# Mutating a minibinder against an ArsR-family transcription regulator

An arginine stands on a strand of the target, just past a short glycine-threonine loop. It marks one end of a site that runs across neighbouring strands and onto helices bearing lysines, a histidine and a proline. The target is an ArsR-family transcription regulator from Lactobacillaceae, possibly a single domain of it, and the binder is a 90-residue minibinder.

Target sequence: MVSSEEALQEFRETIPIFEVLADERRQQIMIELSQHAQGMTVGELTERMHISQPAVSHQLKTLKERHFVAVEHQGTRNYYRVTFDAPLTQVEHLIHTLKADLELKPYLH

Starting binder: EKTLIELLEELLQAKDEGEADDAADRFLDAAEEVFPNNPELQEKLENAVYQYPYKVKKPFEDGTEEIYDFAEVRVKARAEVLELIRKAEQ

The two are predicted to dock like this:
């Protein structure tokens, strides 16, 4: 059972996901990583970006902490790749919650 | 919980680029908690700790692993970070 209060609460809890995606630098990093399924290192990303390597590392740290990218330590380097597991699941749940709330609205008449 | 100095030491003892990246992230998280709302300090710390694993980075054509030994870079990073922390505590 879904109430409008539950839907609003879940929407508020989902806002940080949209805030991560709203940054143009993080968008570009996600695009670059999506084109390399085996993953990319910080150095490889920096060569394709127009920001400094420390700035790339900063953005990757944010993406990793919010589960938009995964990292695998291979040899001496970290390889970053796109993952949407947690954020996609949370957004998908929000969509289901909102649809369920809208389907119940006609019964309030 | 680890202090900033303990986290810095973990970063400087890292054996490879990946370990150094992970340790840098932990240090920077802790530094932001200790010195909140100081973006100028945070940026300087990032520049000091993120750059050192990449100063000798090279692509390997034969797939061999790069092993980091950044003794000189570690000394410079330690000194810069300690000075930044000292100034921020004043």
């Amino acid at each position: 059972m879904v109430s409008s209060e539950e839907a609003l609460q879940e929407f508020r809890e989902t806002i940080p996901i949209f805030e991560v995606l709203a940054d143009e630098r993080r968008q570009q990093i996600m695009i670059e990583l999506s084109q390399h399924a085996q993953g990319m290192t910080v150095g490889e990303l920096t060569e394709r970006m127009h920001i400094s390597q420390p700035a790339v590392s900063h953005q990757l740290k944010t993406l990793k902490e919010r589960h938009f990218v995964a990292v695998e330590h291979q040899g001496t380097r970290n390889y970053y790749r796109v993952t949407f597991d947690a954020p996609l699941t949370q957004v998908e749940h929000l969509i289901h919650t909102l649809k369920a709330d809208l389907e119940l609205k006609p019964y309030l008449h | 919980e680890k202090t900033l100095i303990e986290l810095l030491e973990e970063l400087l003892q890292a054996k490879d680029e990946g370990e150094a990246d992970d340790a840098a992230d932990r240090f920077l998280d802790a530094a932001e908690e200790v010195f909140p709302n100081n973006p100028e300090l945070q940026e300087k710390l990032e520049n000091a700790v993120y750059q050192y694993p990449y100063k000798v980075k090279k692509p390997f054509e034969d797939g061999t692993e790069e092993i980091y030994d950044f003794a000189e870079v570690r000394v410079k990073a330690r000194a810069e970070v300690l000075e930044l922390i000292r100034k921020a505590e004043q």

All structures and outcomes here are computed, so a change in binding is a prediction and not a measurement.

In the starting model, binder residues 16 to 18 lie against the target's Thr76, Arg77 and Asn78. Further along the binder's second helix, Asp25 and Asp29 pair with the target's Lys64 and Lys61. The third helix covers the target's Gln53, Pro54, Ser57 and His58. Each candidate is made from the best design so far, called the parent, and compared with it.

## Glutamate in place of Asp16, leucine in place of Glu66

Judged against the parent, glutamate in place of Asp16 with leucine in place of Glu66 confers greatly diminished predicted binding. In the parent, the binder's Asp16 rests on the target's Thr76, and its Glu66 forms a salt bridge with the target's Arg77. One mutation lengthens an acid and the other removes a charge. The candidate has no reliable pose, so its contacts cannot be read and neither mutation can be singled out. Both are dropped.

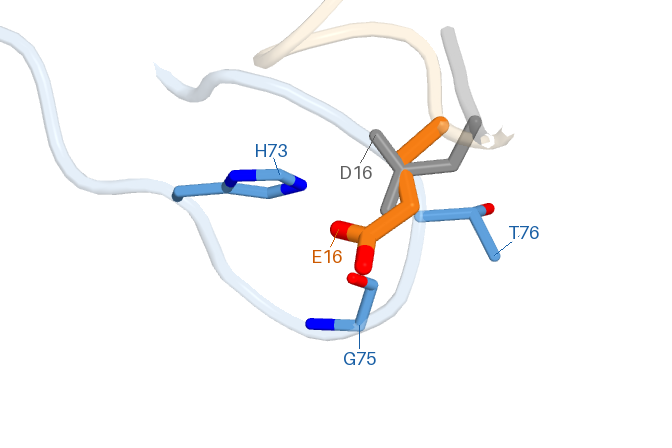
Glutamate in place of Asp16, laid onto the parent's pose near the target's His73, Gly75 and Thr76, with the old side chain gray, the new one orange and target residues blue. Throughout, dashed lines are the polar contacts of just the one model drawn; the description keeps to bonds found in a majority of the models.

## Glutamate in place of Asp21

Glutamate in place of Asp21, modelled on the target: probable large improvement. The aspartate, on the binder's second helix, only grazes the target's Val42 and Asn78. Glutamate hydrogen bonds to the target's Asn78 and Tyr80. The charge is unchanged, so the likely gain is reach: an extra methylene brings the carboxylate to an amide and a phenol, both good hydrogen-bond donors. This candidate becomes the parent.

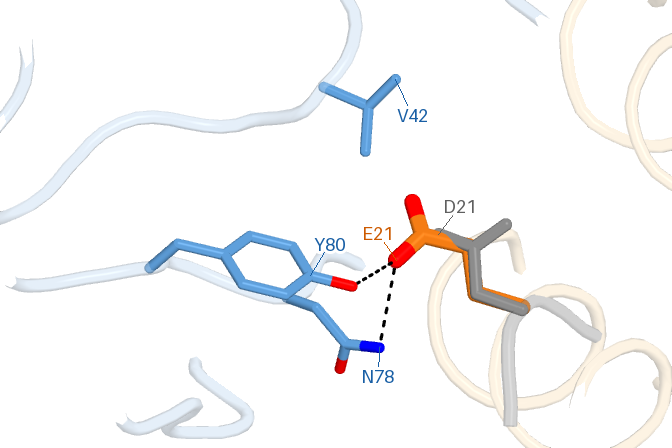
Glutamate in place of Asp21, with the target's Val42, Asn78 and Tyr80.

## Lysine in place of Asp62

Here's what lysine in place of Asp62 does to this binder: it leaves predicted affinity about the same. The position lies in a binder loop, and neither side chain makes lasting contact with the target, which probably explains why reversing the charge matters so little. The parent keeps Asp62.

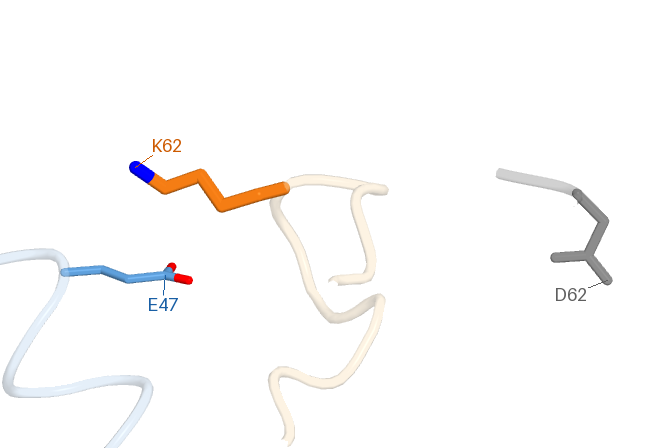
Lysine in place of Asp62 and the target's Glu47, with the parent laid onto the new pose.

## Glutamine in place of Asp25

With glutamine in place of Asp25, the binder's hold on the target is expected to loosen. The aspartate, on the second helix, lies against the target's Lys61 and forms a salt bridge with its Lys64. Glutamine still leans on Lys61 and hydrogen bonds to the target's Lys64 and Tyr80, but it cannot form an ion pair. The binder's Tyr50 also loses touch with the target's His58. The new hydrogen bonds apparently do not replace what aspartate provides, and the mutation is dropped.

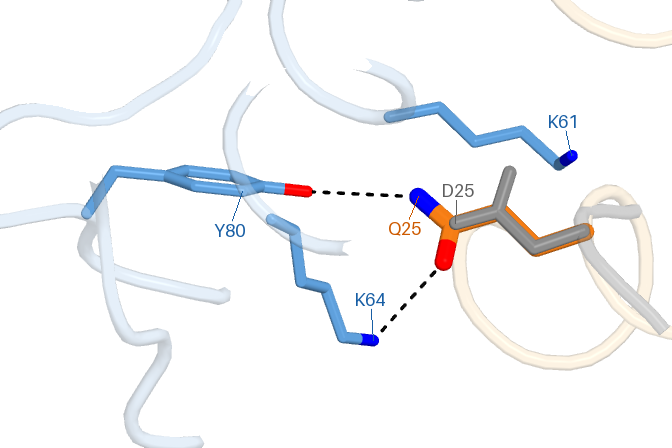
Glutamine in place of Asp25, with the target's Lys61, Lys64 and Tyr80.

## Serine in place of Asp25

Compared with the parent, serine in place of Asp25 confers diminished predicted binding. The small hydroxyl side chain hydrogen bonds to the target's Lys61, giving up both the packing there and the salt bridge to Lys64. Elsewhere, the binder's Tyr54 gains contact with the target's Gly43, while its Tyr50 again leaves the target's His58. A short neutral residue seems to serve these lysines no better than a longer one. Asp25 stays.

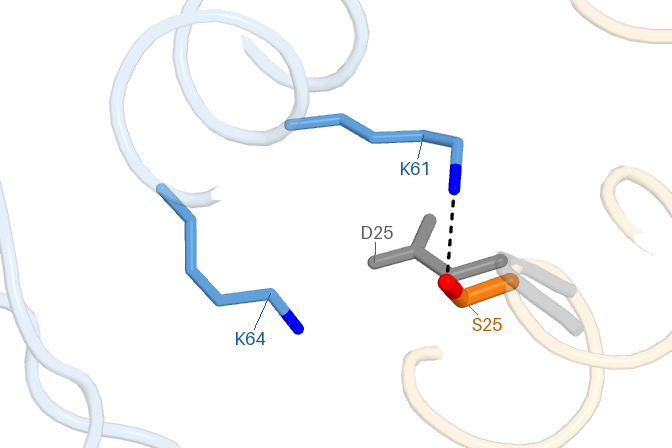
Serine in place of Asp25, with the target's Lys61 and Lys64.

## Lysine in place of Pro39, glycine in place of Tyr54

Lysine in place of Pro39 with glycine in place of Tyr54, modelled on the target: probable wash. Both positions belong to the binder's third helix, and position 39 stays clear of the target with either residue. The binder's Tyr54 lies on the target's Val42 and Gln53, contacts that glycine loses. The binder's Tyr52 now settles against Gln53, while its Tyr50 comes off the target's His58. Tyr52 may partly cover for the missing ring, though the paired mutations could also offset each other. Neither is kept.

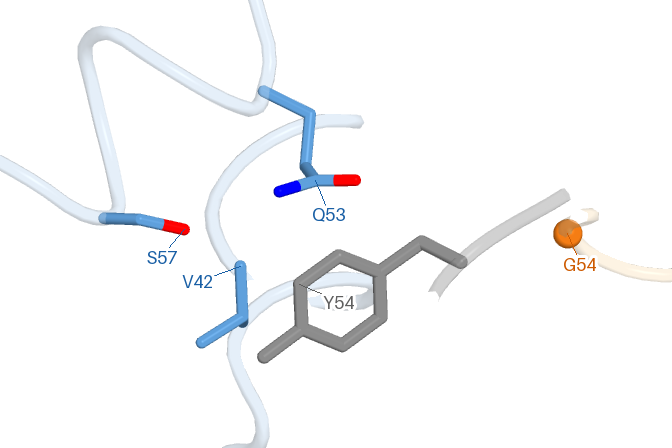
Glycine in place of Tyr54, with the target's Val42, Gln53 and Ser57.

## Glycine in place of both Lys57 and Glu66

Here's what glycine in place of both Lys57 and Glu66 does to this binder: it raises predicted affinity. Lys57 is on the binder's third helix and Glu66 is in a loop. Both meet the target's Arg77 in the starting design, but neither holds a steady target contact in the current parent, and neither glycine makes one. The contacts therefore do not explain the gain, and the credit cannot be divided. This candidate becomes the parent, carrying Glu21, Gly57 and Gly66.

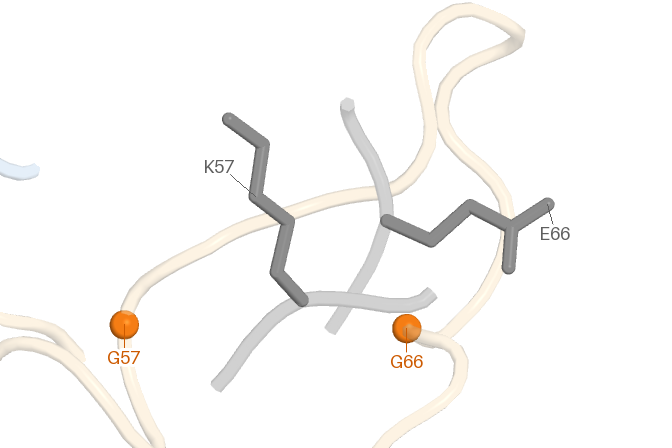
Glycine in place of Lys57 and Glu66, with the parent laid onto the new pose and no target residue near enough to draw.

## Leucine in place of Glu17

With leucine in place of Glu17, the binder's hold is expected to loosen sharply. Glu17, at the start of the second helix, hydrogen bonds backbone to backbone with the target's Thr76. Its side chain lies along the target's Arg77 and forms a salt bridge with it. Leucine is uncharged, shorter and branched, and the candidate finds no dependable pose, leaving open which difference matters. The mutation is dropped.

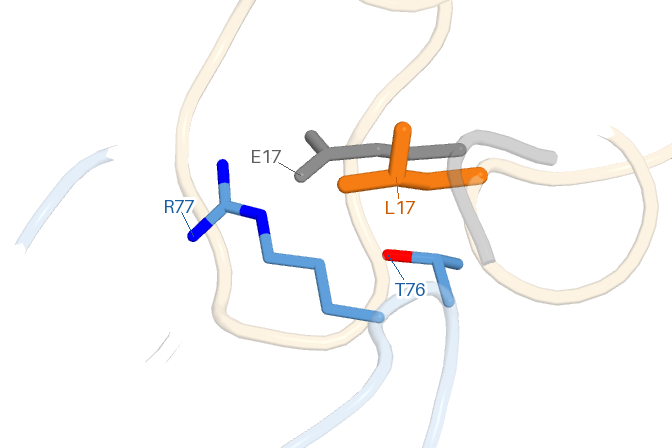
Leucine in place of Glu17, laid onto the parent's pose beside the target's Thr76 and Arg77.

## Methionine in place of Glu17

Judged against the parent, methionine in place of Glu17 confers essentially no change in predicted binding. It keeps the backbone hydrogen bond to the target's Thr76 and the packing on Arg77, losing only the salt bridge. Lost charge alone is thus an unlikely explanation for the leucine result. Glutamate and methionine share a long, flexible chain without an early branch, which may be what lies well along the arginine. The parent keeps Glu17.

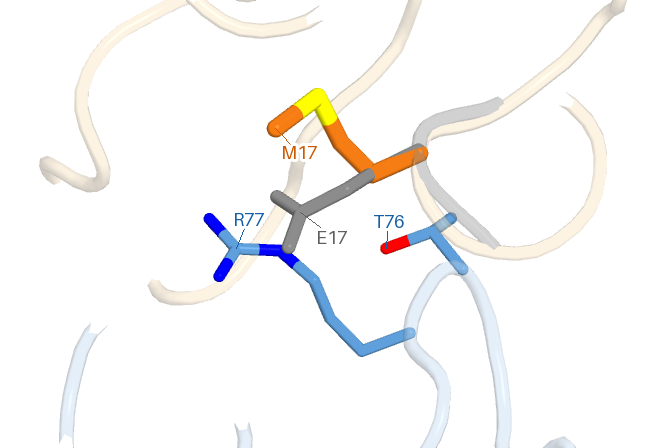
Methionine in place of Glu17, with the target's Thr76 and Arg77.

## Glutamate in place of Ala48

Glutamate in place of Ala48, modelled on the target: probable wash. Although the binder's third helix forms part of the interface, this position has no persistent target contact before or after. The added acid seems to find no partner, and it is not carried forward.

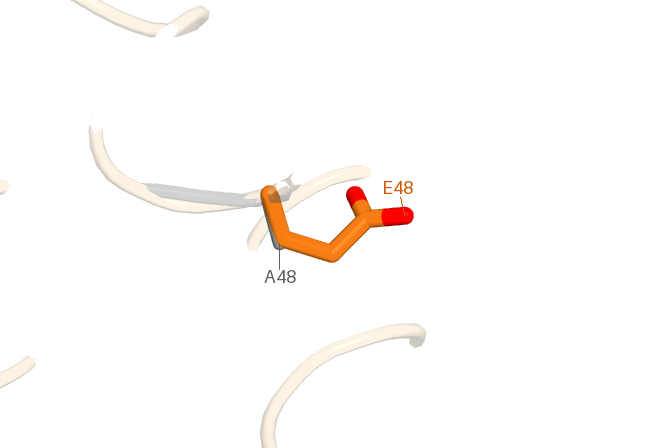
Glutamate in place of Ala48, with no target residue near enough to draw.

## Glutamate in place of Asp25

Here's what glutamate in place of Asp25 does to this binder: it lowers predicted affinity. Like aspartate, it rests on the target's Lys61 and forms a salt bridge with Lys64, so the contacts do not account for the loss. Taken with glutamine and serine, the result suggests that the position prefers a charge on a short side chain, perhaps because a longer one gives up more freedom to make the same pairing. Asp25 stays.

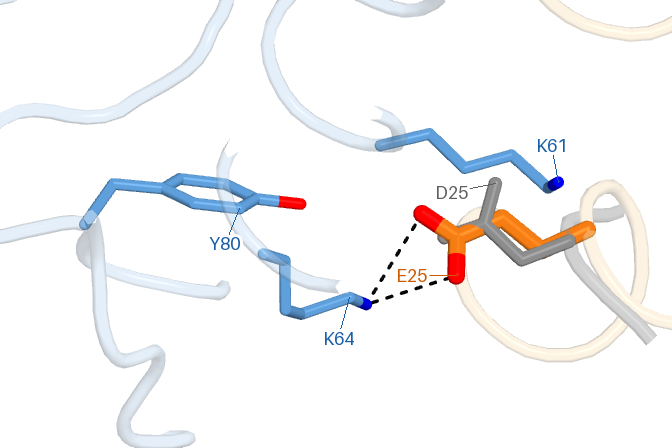
Glutamate in place of Asp25, with the target's Lys61, Lys64 and Tyr80.

## Arginine in place of Glu19

With arginine in place of Glu19, the binder's hold is expected to loosen. Glu19, on the second helix, just brushes the target's His73, and arginine makes no steady contact. The larger changes are elsewhere. The binder loses the hydrogen bond from its Asp16 to the target's His73, the backbone bond from its Glu17 to Thr76, and the packing of its Tyr50 on His58.

In exchange, the binder's Glu21 packs against the target's Asn78 and Tyr80, and its Tyr52 gains a backbone hydrogen bond with the target's Gln53. The bulky arginine may shift how the binder sits against the target's loop. The mutation is dropped.

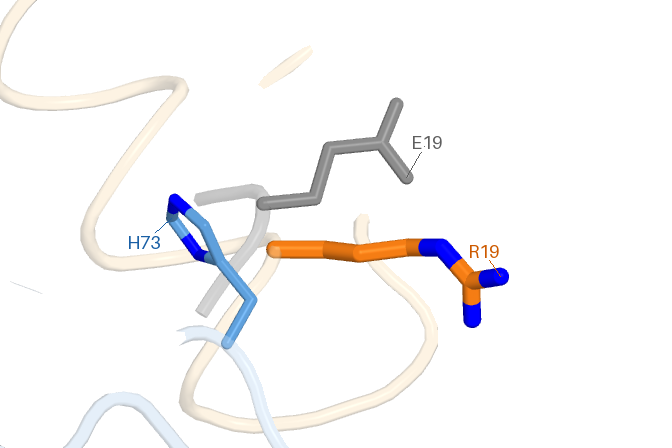
Arginine in place of Glu19, with the target's His73.

## Glycine in place of Glu17, lysine in place of Leu28

Against the parent, glycine in place of Glu17 with lysine in place of Leu28 confers greatly diminished predicted binding. No reliable pose emerges. Glycine removes the side chain that lies along the target's Arg77. The binder's Leu28 only skims the target's Lys61, and a lysine there could bring like charges together. Either mutation might be responsible, and neither is kept.

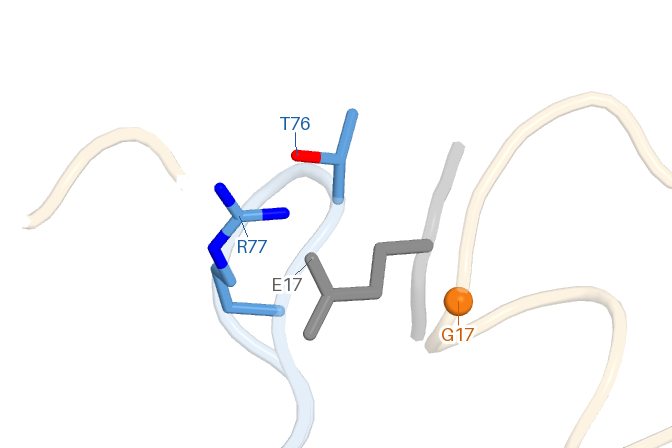
Glycine in place of Glu17, with the target's Thr76 and Arg77.

## Leucine in place of Glu21, glutamate in place of Asp25

Leucine in place of Glu21 with glutamate in place of Asp25, modelled on the target: probable large impairment. Leucine cannot hydrogen bond to the target's Asn78 and Tyr80, and makes only glancing contact with them and with Val42 and Ser57. The binder's Glu25 retains the contacts with the target's Lys61 and Lys64. Also lost are the hydrogen bond from the binder's Asp16 to the target's His73, the backbone bond from its Gly18 to Asn78, and the packing of its Tyr54 on Val42.

Glutamate at 25 alone costs less in this same parent, so the extra damage points to the leucine. Both mutations are dropped.

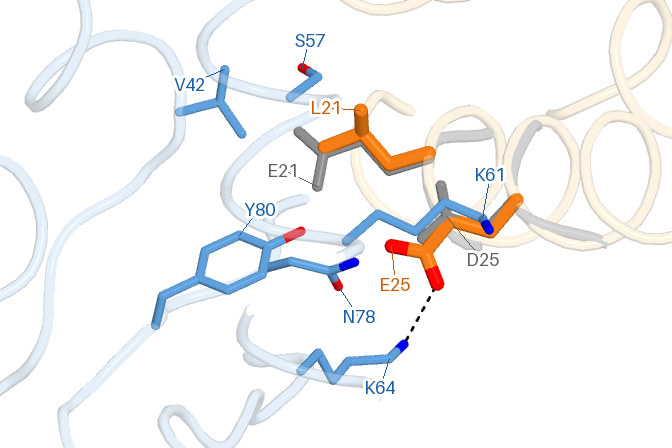
Leucine in place of Glu21 and glutamate in place of Asp25, with the target's Val42, Ser57, Lys61, Lys64, Asn78 and Tyr80.

## Lysine in place of Glu19, aspartate in place of Glu61

Here's what lysine in place of Glu19 with aspartate in place of Glu61 does to this binder: it keeps predicted affinity roughly unchanged. Lysine brushes the target's His73 much as glutamate does. In a binder loop, Asp61 forms a salt bridge with the target's Arg77, where Glu61 has no steady contact. Lysine may be easier to accommodate than arginine at 19, or the new bridge may hide a cost. The pair cannot distinguish these readings, and the parent stays.

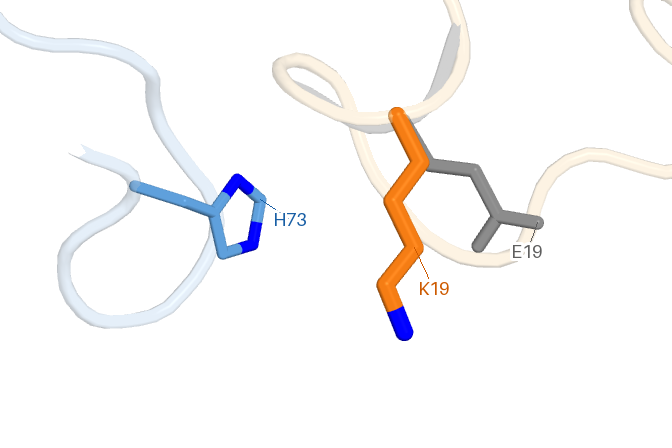
Lysine in place of Glu19, with the target's His73.

## Lysine in place of Glu21

With lysine in place of Glu21, the binder's hold is expected to loosen sharply. The carboxylate that accepts hydrogen bonds from the target's Asn78 and Tyr80 gives way to a positive group that can only donate them, and the candidate has no trustworthy pose. Together with aspartate and leucine, this suggests a need for both an acceptor and enough length to deliver it. Glu21 stays.

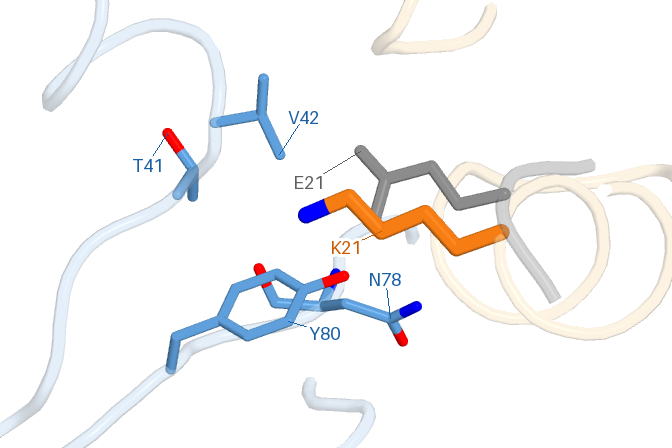
Lysine in place of Glu21, laid onto the parent's pose near the target's Thr41, Val42, Asn78 and Tyr80.

## The final design

The best design has glutamate in place of Asp21 and glycine in place of both Lys57 and Glu66. Its interface is modelled with confidence, and it is predicted to bind far better than the starting design.

Final binder: EKTLIELLEELLQAKDEGEAEDAADRFLDAAEEVFPNNPELQEKLENAVYQYPYKVGKPFEDGTEGIYDFAEVRVKARAEVLELIRKAEQ

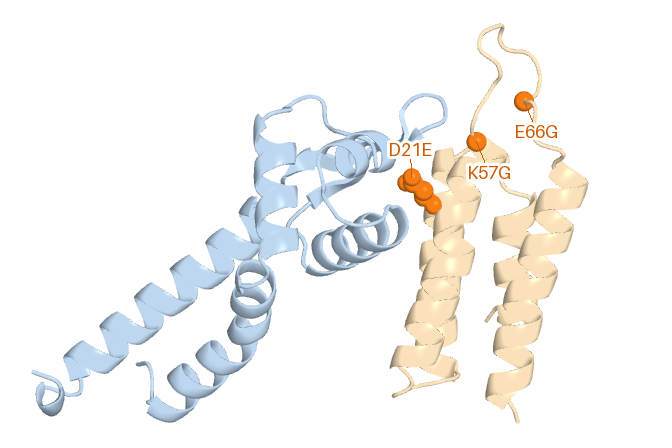
The final complex, with the target pale blue, the binder pale orange and the side chains that differ from the start as orange spheres.

## What this target wants

The predictions favor acids of particular lengths on the binder's second helix. Position 21 does best with glutamate, which reaches the target's Asn78 and Tyr80. Position 25 does best with aspartate, set against the target's Lys61 and Lys64. At position 17, glutamate or methionine suits the target's Arg77, suggesting that shape matters more there than charge. The backbone of binder residues 17 and 18 bonds to the target's Thr76 and looks worth preserving.

The binder's Asp22, Asp29, Glu46, Tyr50 and Gln51 also contact the target, but their preferences are untested. The binder's Tyr54 can be lost at little predicted cost, at least alongside lysine at 39, and the changes tried at 48 and 62 make little difference. Glycines at 57 and 66 are favored as a pair, for reasons the contacts do not reveal.

On the binder, the predictions argue against leucine at 17, arginine at 19, aspartate, leucine or lysine at 21, and glutamine, serine or glutamate at 25. They also disfavor pairing Glu16 with Leu66, or Gly17 with Lys28.